# Substitutions in an antibody Fv against a ferric uptake regulator family protein

The target, a ferric uptake regulator family protein from Sphingobacterium: MRYNKTQQAILSVLEARAQPIYADDIFMQLNTVTKCHSYAAIYRNIQVLCEEGIIIAEKSTTARRKTLQIVHQK

The starting Fv, with heavy (HC) and light (LC) chains each numbered sequentially: VH: EVQLVESGAEVKKPGASVKVSCKASGYQFGFGAMHWVRQAPGQRLEWMGWIQIYDGTTKYSQKFQDRVTITRDTSASTAYMELSSLRSEDTAIYYCARDEGDYDFTTMVVESLVADYWGQGTLVTVSS VL: QSALTQPASVSGSPGQSITISCTGTSSDIGGGYDVSWFQQHPGKAPKLMLYDNSKRPSGVSSRFSGSKSGNTASLTISGLQAEDEADYYCSSDASSSKLVFGGGTKLTVL

All structures and outcomes here are computed predictions, untested by experiment.

## Round 1: HC G30H and Y103F

With HC G30H and Y103F, predicted target engagement fell below that of the starting design, which remained the baseline. HC G30, in CDR-H1, had grazed target Y39. HC Y103, in CDR-H3, had packed against target Y43 and hydrogen-bonded through its backbone to target K66. The variant had no reliable pose, leaving the effects of added bulk and a lost hydroxyl unresolved.

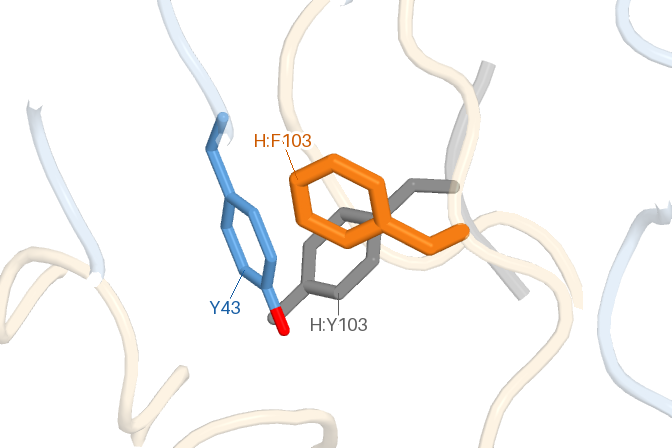
HC Y103F beside target Y43, with the old side chain gray, the new one orange and the target blue. Throughout, dashed lines are the polar contacts of just the one model drawn; a bond that most other predictions lack is treated as absent in the text.

## Round 2: HC G30N and Y103L

Introduced together, HC G30N and Y103L were a predicted setback for binding. Leucine replaced the ring beside target Y43, and asparagine added a polar side chain near target Y39. Again, the complex could not be modelled with confidence.

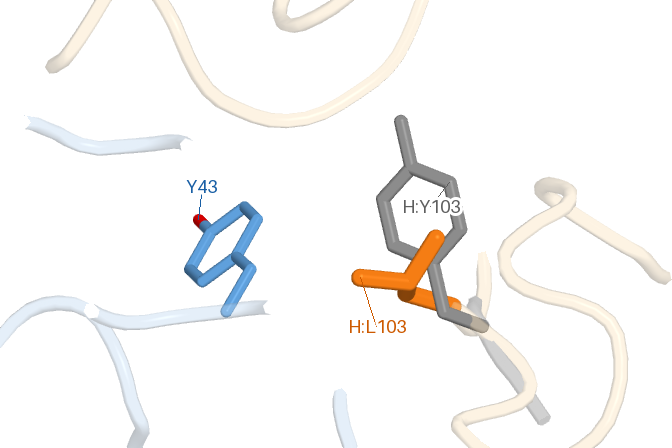
HC Y103L with target Y43.

## Round 3: HC D102G and V109D

In terms of predicted binding, HC D102G with V109D was a step backward. In CDR-H3, D102 had lain against target R64 and formed a salt bridge with target K66, while V109 had no persistent contact. No dependable pose emerged. Losing a carboxylate beside basic residues may have been costly, although neither substitution was tested alone.

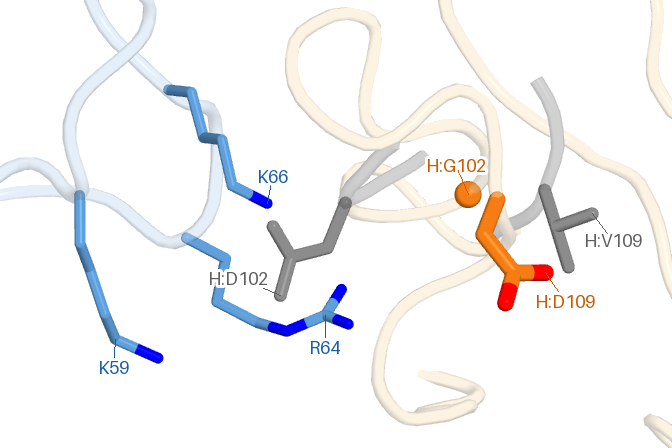
HC D102G and V109D superposed on the baseline pose, with target K59, R64 and K66.

## Round 4: HC Y54V and D99Y

HC Y54V and D99Y reduced predicted engagement and left the pose uncertain. HC Y54, in CDR-H2, had covered the helical target residues A40 and Y43, and HC D99 had paired with target R64. Valine offers less surface and tyrosine no charge, so either could have contributed.

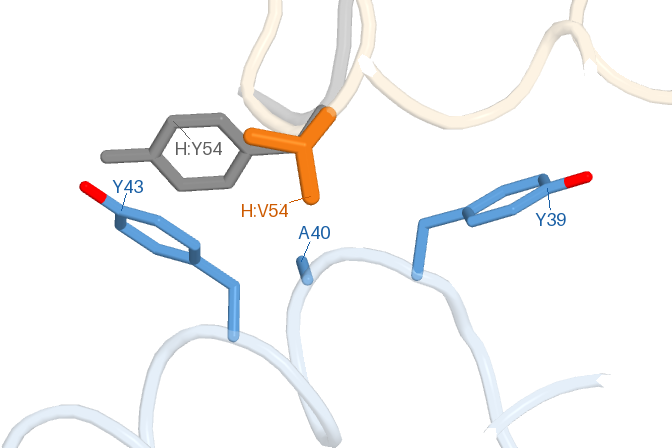
HC Y54V superposed on the baseline pose, with target Y39, A40 and Y43.

## Round 5: HC G30M and F105Y

HC G30M with F105Y was a setback for predicted binding, without a trustworthy pose. HC F105, in CDR-H3, had nestled against target Y43, I46 and L68. Every replacement of HC G30 had now accompanied a decline, suggesting a need for glycine's small size or flexibility, though each came with another substitution.

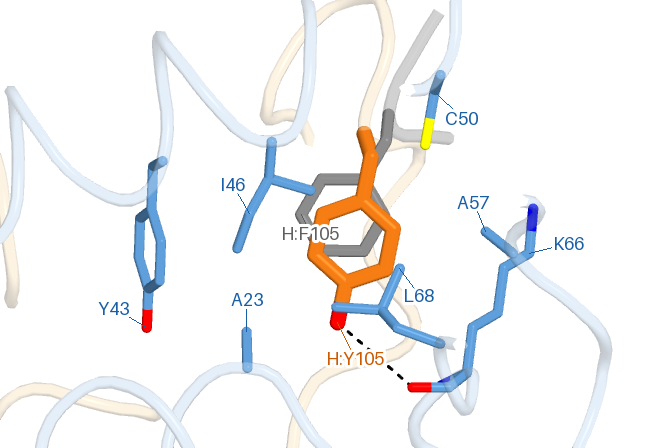
HC F105Y among target residues including Y43, I46, A57 and L68.

## Round 6: HC Y103L and F105Y

In predicted binding, HC Y103L with F105Y improved on the baseline and replaced it. HC L103 preserved the packing on target Y43 and the backbone bond to K66. HC Y105 retained target Y43 and I46 but exchanged L68 for A57 and K66.

Nearby, HC D102 shifted from target R64 to R65 and hydrogen-bonded to the K66 backbone, while HC D116 gained a salt bridge with target R64. Both substitutions had fared worse alongside changes at HC G30, which strengthened the suspicion about that position.

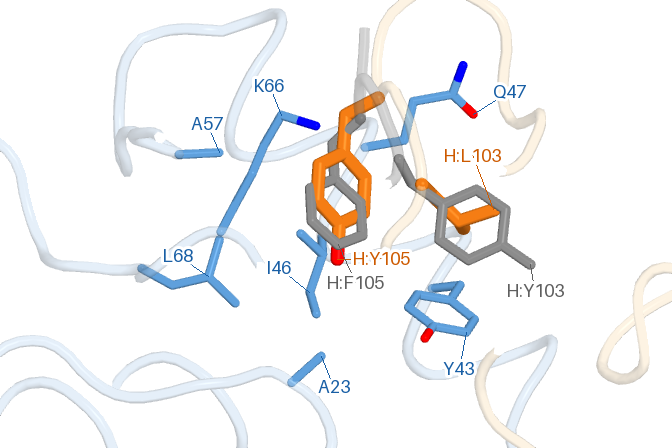
HC Y103L and F105Y with target residues including Y43, I46, A57 and K66.

## Round 7: HC Y54R and D102E

Predicted engagement dropped sharply with HC Y54R and D102E, and no credible pose remained. Arginine put a charge where a ring had met target A40 and Y43. Glutamate kept the charge of HC D102, but its extra length may have suited the bond to the target K66 backbone poorly.

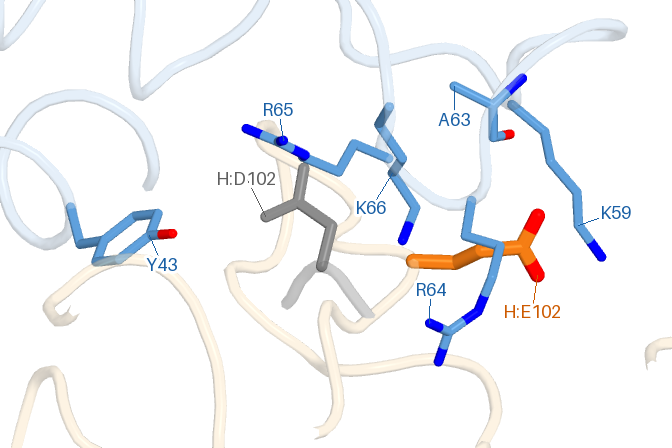
HC D102E superposed on the baseline pose, with target residues including R64, R65 and K66.

## Round 8: HC E100R and L103R

HC E100R and L103R were a large predicted setback. HC E100, in CDR-H3, had formed a salt bridge with target R65, and HC L103 had rested on target Y43. Repulsion from the target's basic R64–K66 stretch is plausible, but no pose was firm enough to show it.

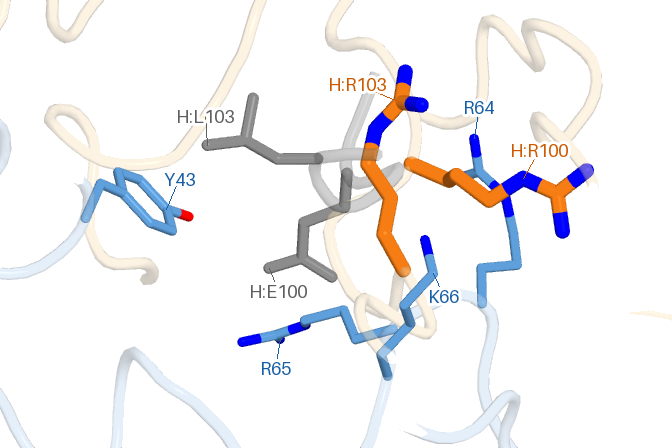
HC E100R and L103R superposed on the baseline pose, with target Y43, R64, R65 and K66.

## Round 9: HC F29R

HC F29R was a step forward in predicted binding and became the baseline. The CDR-H1 phenylalanine had only brushed target Y39, whereas the arginine lay near the like-charged target R65. HC F31 gained packing on R65 but left target A23, and HC Q28 lost its contacts with target M28 and Y39. HC D102 added a backbone-to-backbone hydrogen bond with target R64. The arginine's own contact did not explain the gain, which may have come from these rearrangements.

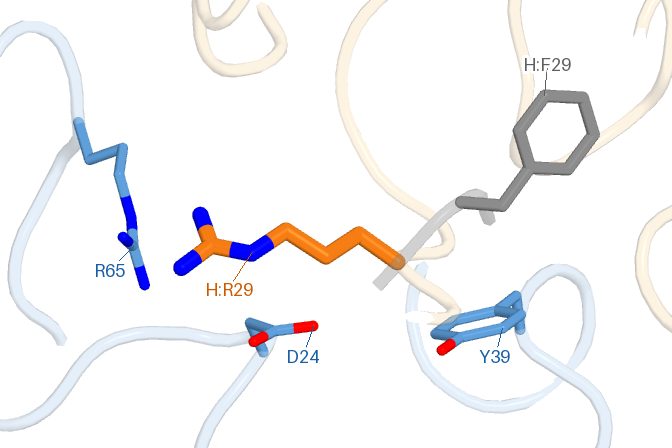
HC F29R with target D24, Y39 and R65.

## Round 10: HC F31R

HC F31R lowered predicted engagement. Like the phenylalanine, this CDR-H1 arginine packed on target D24 and R65. It added a salt bridge to D24 but brought positive charge close to R65, which may have outweighed the attraction in this setting.

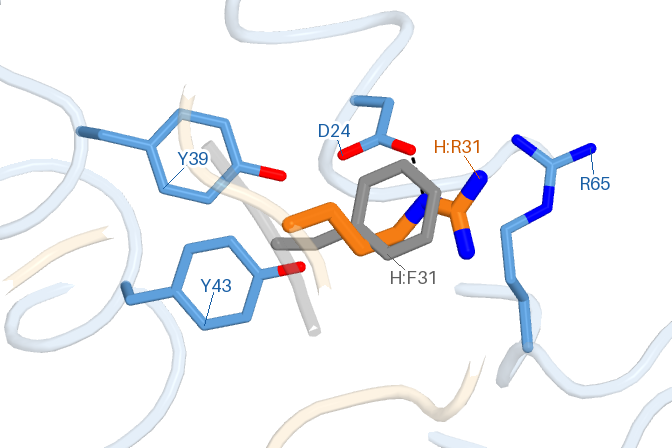
HC F31R with target D24, Y39, Y43 and R65.

## Round 11: HC G101E and T106N

Together, HC G101E and T106N were a major setback for predicted binding, and the pose became unreliable. These CDR-H3 positions had made only glancing contact with target R64 and Q47, respectively. An acid near R64 might seem complementary, but either original residue could have been supporting the loop's shape.

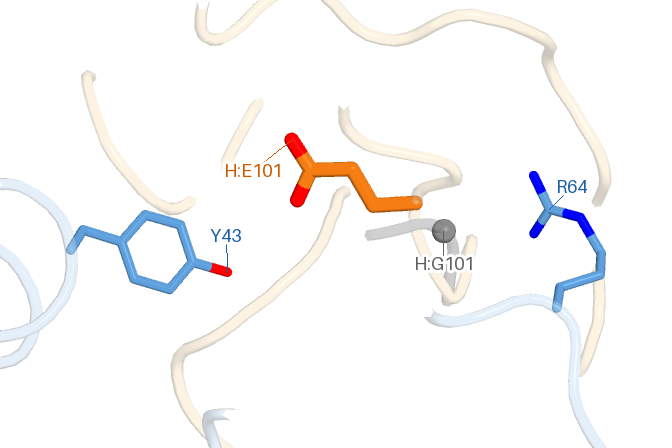
HC G101E with target Y43 and R64.

## Round 12: HC F31R and S112N

In predicted binding, HC F31R with S112N was neither a gain nor a loss, and the baseline stood. HC R31 again paired with target D24 while close to R65. In CDR-H3, N112 kept serine's backbone hydrogen bond to target R64. These contacts did not reveal why the pair fared better than F31R alone.

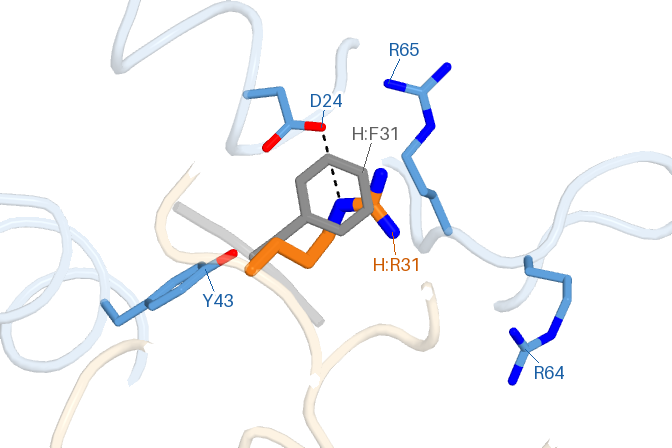
HC F31R with target D24, Y43, R64 and R65.

## Round 13: HC D104E

HC D104E reduced predicted engagement. Both acids at this CDR-H3 position made only marginal contact with target K66, so the contacts offered no explanation. The shorter aspartate may suit the loop's conformation better.

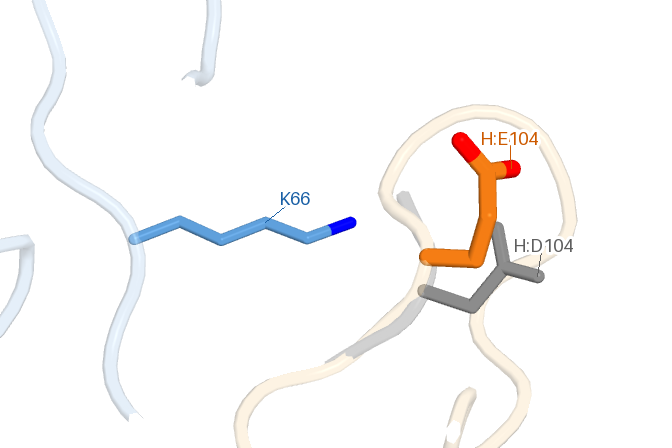
HC D104E with target K66.

## Round 14: HC D104E and S112N

HC D104E with S112N was a severe predicted setback. Previously HC D104 had skimmed target K66 and HC S112 had bonded to target R64, but the variant could not be placed reliably. The loss exceeded that of D104E alone, suggesting that the effect of S112N depended on context.

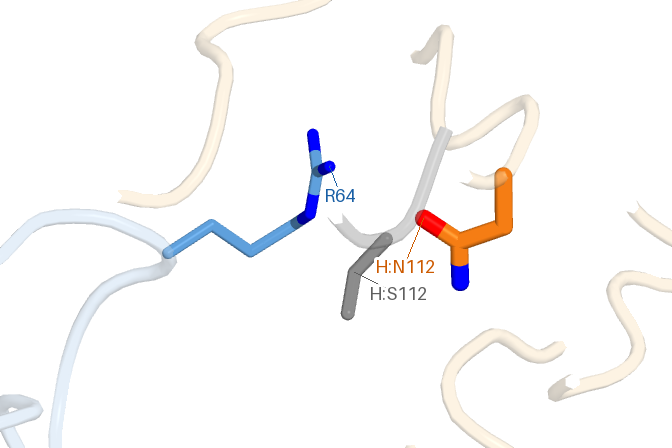
HC S112N superposed on the baseline pose, with target R64.

## Round 15: HC L103I and V110I

For predicted binding, HC L103I with V110I was an advance, and both were carried forward. HC I103 kept leucine's contacts with target Y43 and K66, while HC 110 still had no lasting contact. HC Y105 gained a backbone hydrogen bond to target Q47. Either substitution may have subtly reshaped CDR-H3.

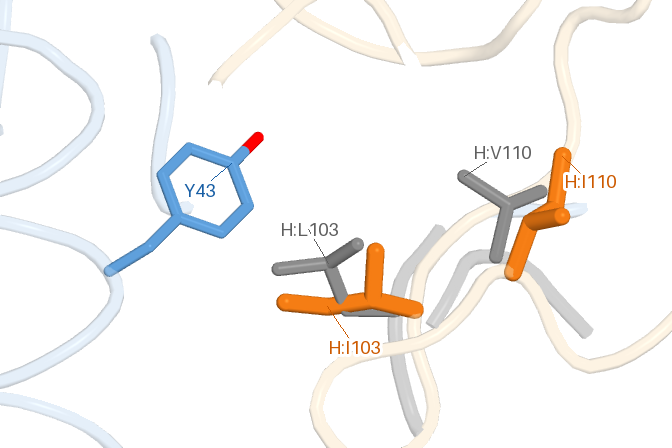
HC L103I and V110I with target Y43.

## Round 16: HC F31R and Y54F

Predicted engagement rose with HC F31R and Y54F, giving a new baseline. HC R31 bridged to target D24, still near R65, and now also packed on Y39. HC F54 kept target A40 and Y43 but gave up Y39. HC D102 gained a hydrogen bond to target Y43, and HC Y105 packed on Q47. Removing the hydroxyl may have made room for R31 at Y39, although Y54F was never tested alone.

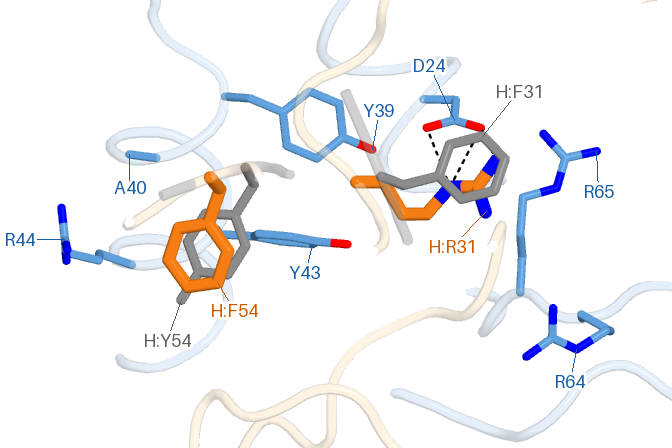
HC F31R and Y54F with target residues including D24, Y39, A40, Y43 and R65.

## Round 17: HC F54Y and D104E

HC F54Y with D104E was a large predicted setback, and the modelled pose changed. The restored HC Y54 made no steady contact where phenylalanine had covered target A40 and Y43. HC E104 left target K66 for a hydrogen bond with S38 and a salt bridge with R44. These new bonds apparently did not compensate for the altered fit.

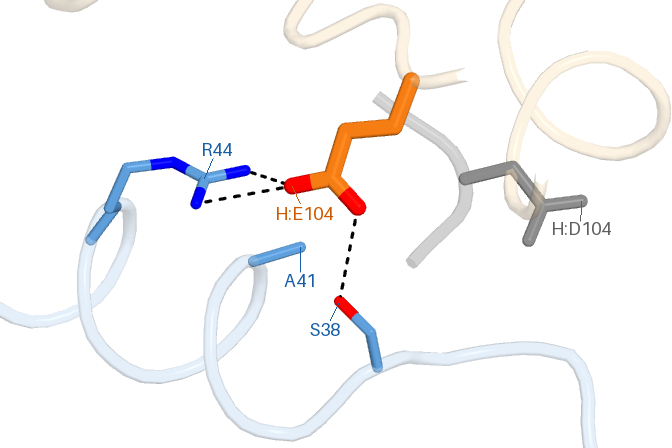
HC D104E with target S38, A41 and R44, the previous binder superposed on the variant's pose.

## The resulting design

The best design came from round 16 and carried HC F29R, F31R, Y54F, Y103I, F105Y and V110I. It was predicted to bind far better than the starting Fv, with moderate confidence in the interface.

Its sequence: VH: EVQLVESGAEVKKPGASVKVSCKASGYQRGRGAMHWVRQAPGQRLEWMGWIQIFDGTTKYSQKFQDRVTITRDTSASTAYMELSSLRSEDTAIYYCARDEGDIDYTTMVIESLVADYWGQGTLVTVSS VL: QSALTQPASVSGSPGQSITISCTGTSSDIGGGYDVSWFQQHPGKAPKLMLYDNSKRPSGVSSRFSGSKSGNTASLTISGLQAEDEADYYCSSDASSSKLVFGGGTKLTVL

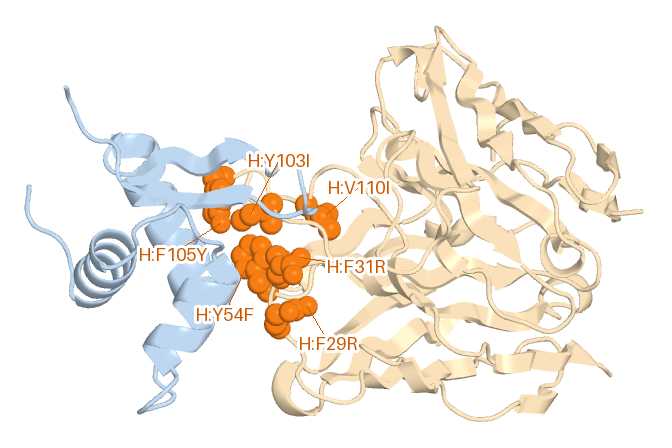
The final complex, with the target pale blue, the binder pale orange and the substituted side chains as orange spheres.

## What the predictions favor

The predictions favor hydrophobic and aromatic cover for the target helix around Y43, supplied by HC F54, I103, Y105 and M108, with Y105 reaching target I46, Q47 and A57. The target's basic stretch favors acidic partners: HC D99 and D116 for R64, HC E111 for K66, and HC D102 for the K66 backbone. HC V114 and LC Y51 also pack on target R64, and the HC S112 backbone bonds to it.

In CDR-H1, arginine was favored at HC 29, which ended up against target D24. At HC 31 it formed a salt bridge with D24 but belonged to a predicted gain only alongside F54.

The predictions argue against lengthening HC D104. With less certainty, because the substitutions came in pairs, they discourage replacing HC G30, G101 or D102, removing the ring at HC 54, and placing arginine at HC 100 or 103. A new salt bridge alone was no assurance of better predicted binding.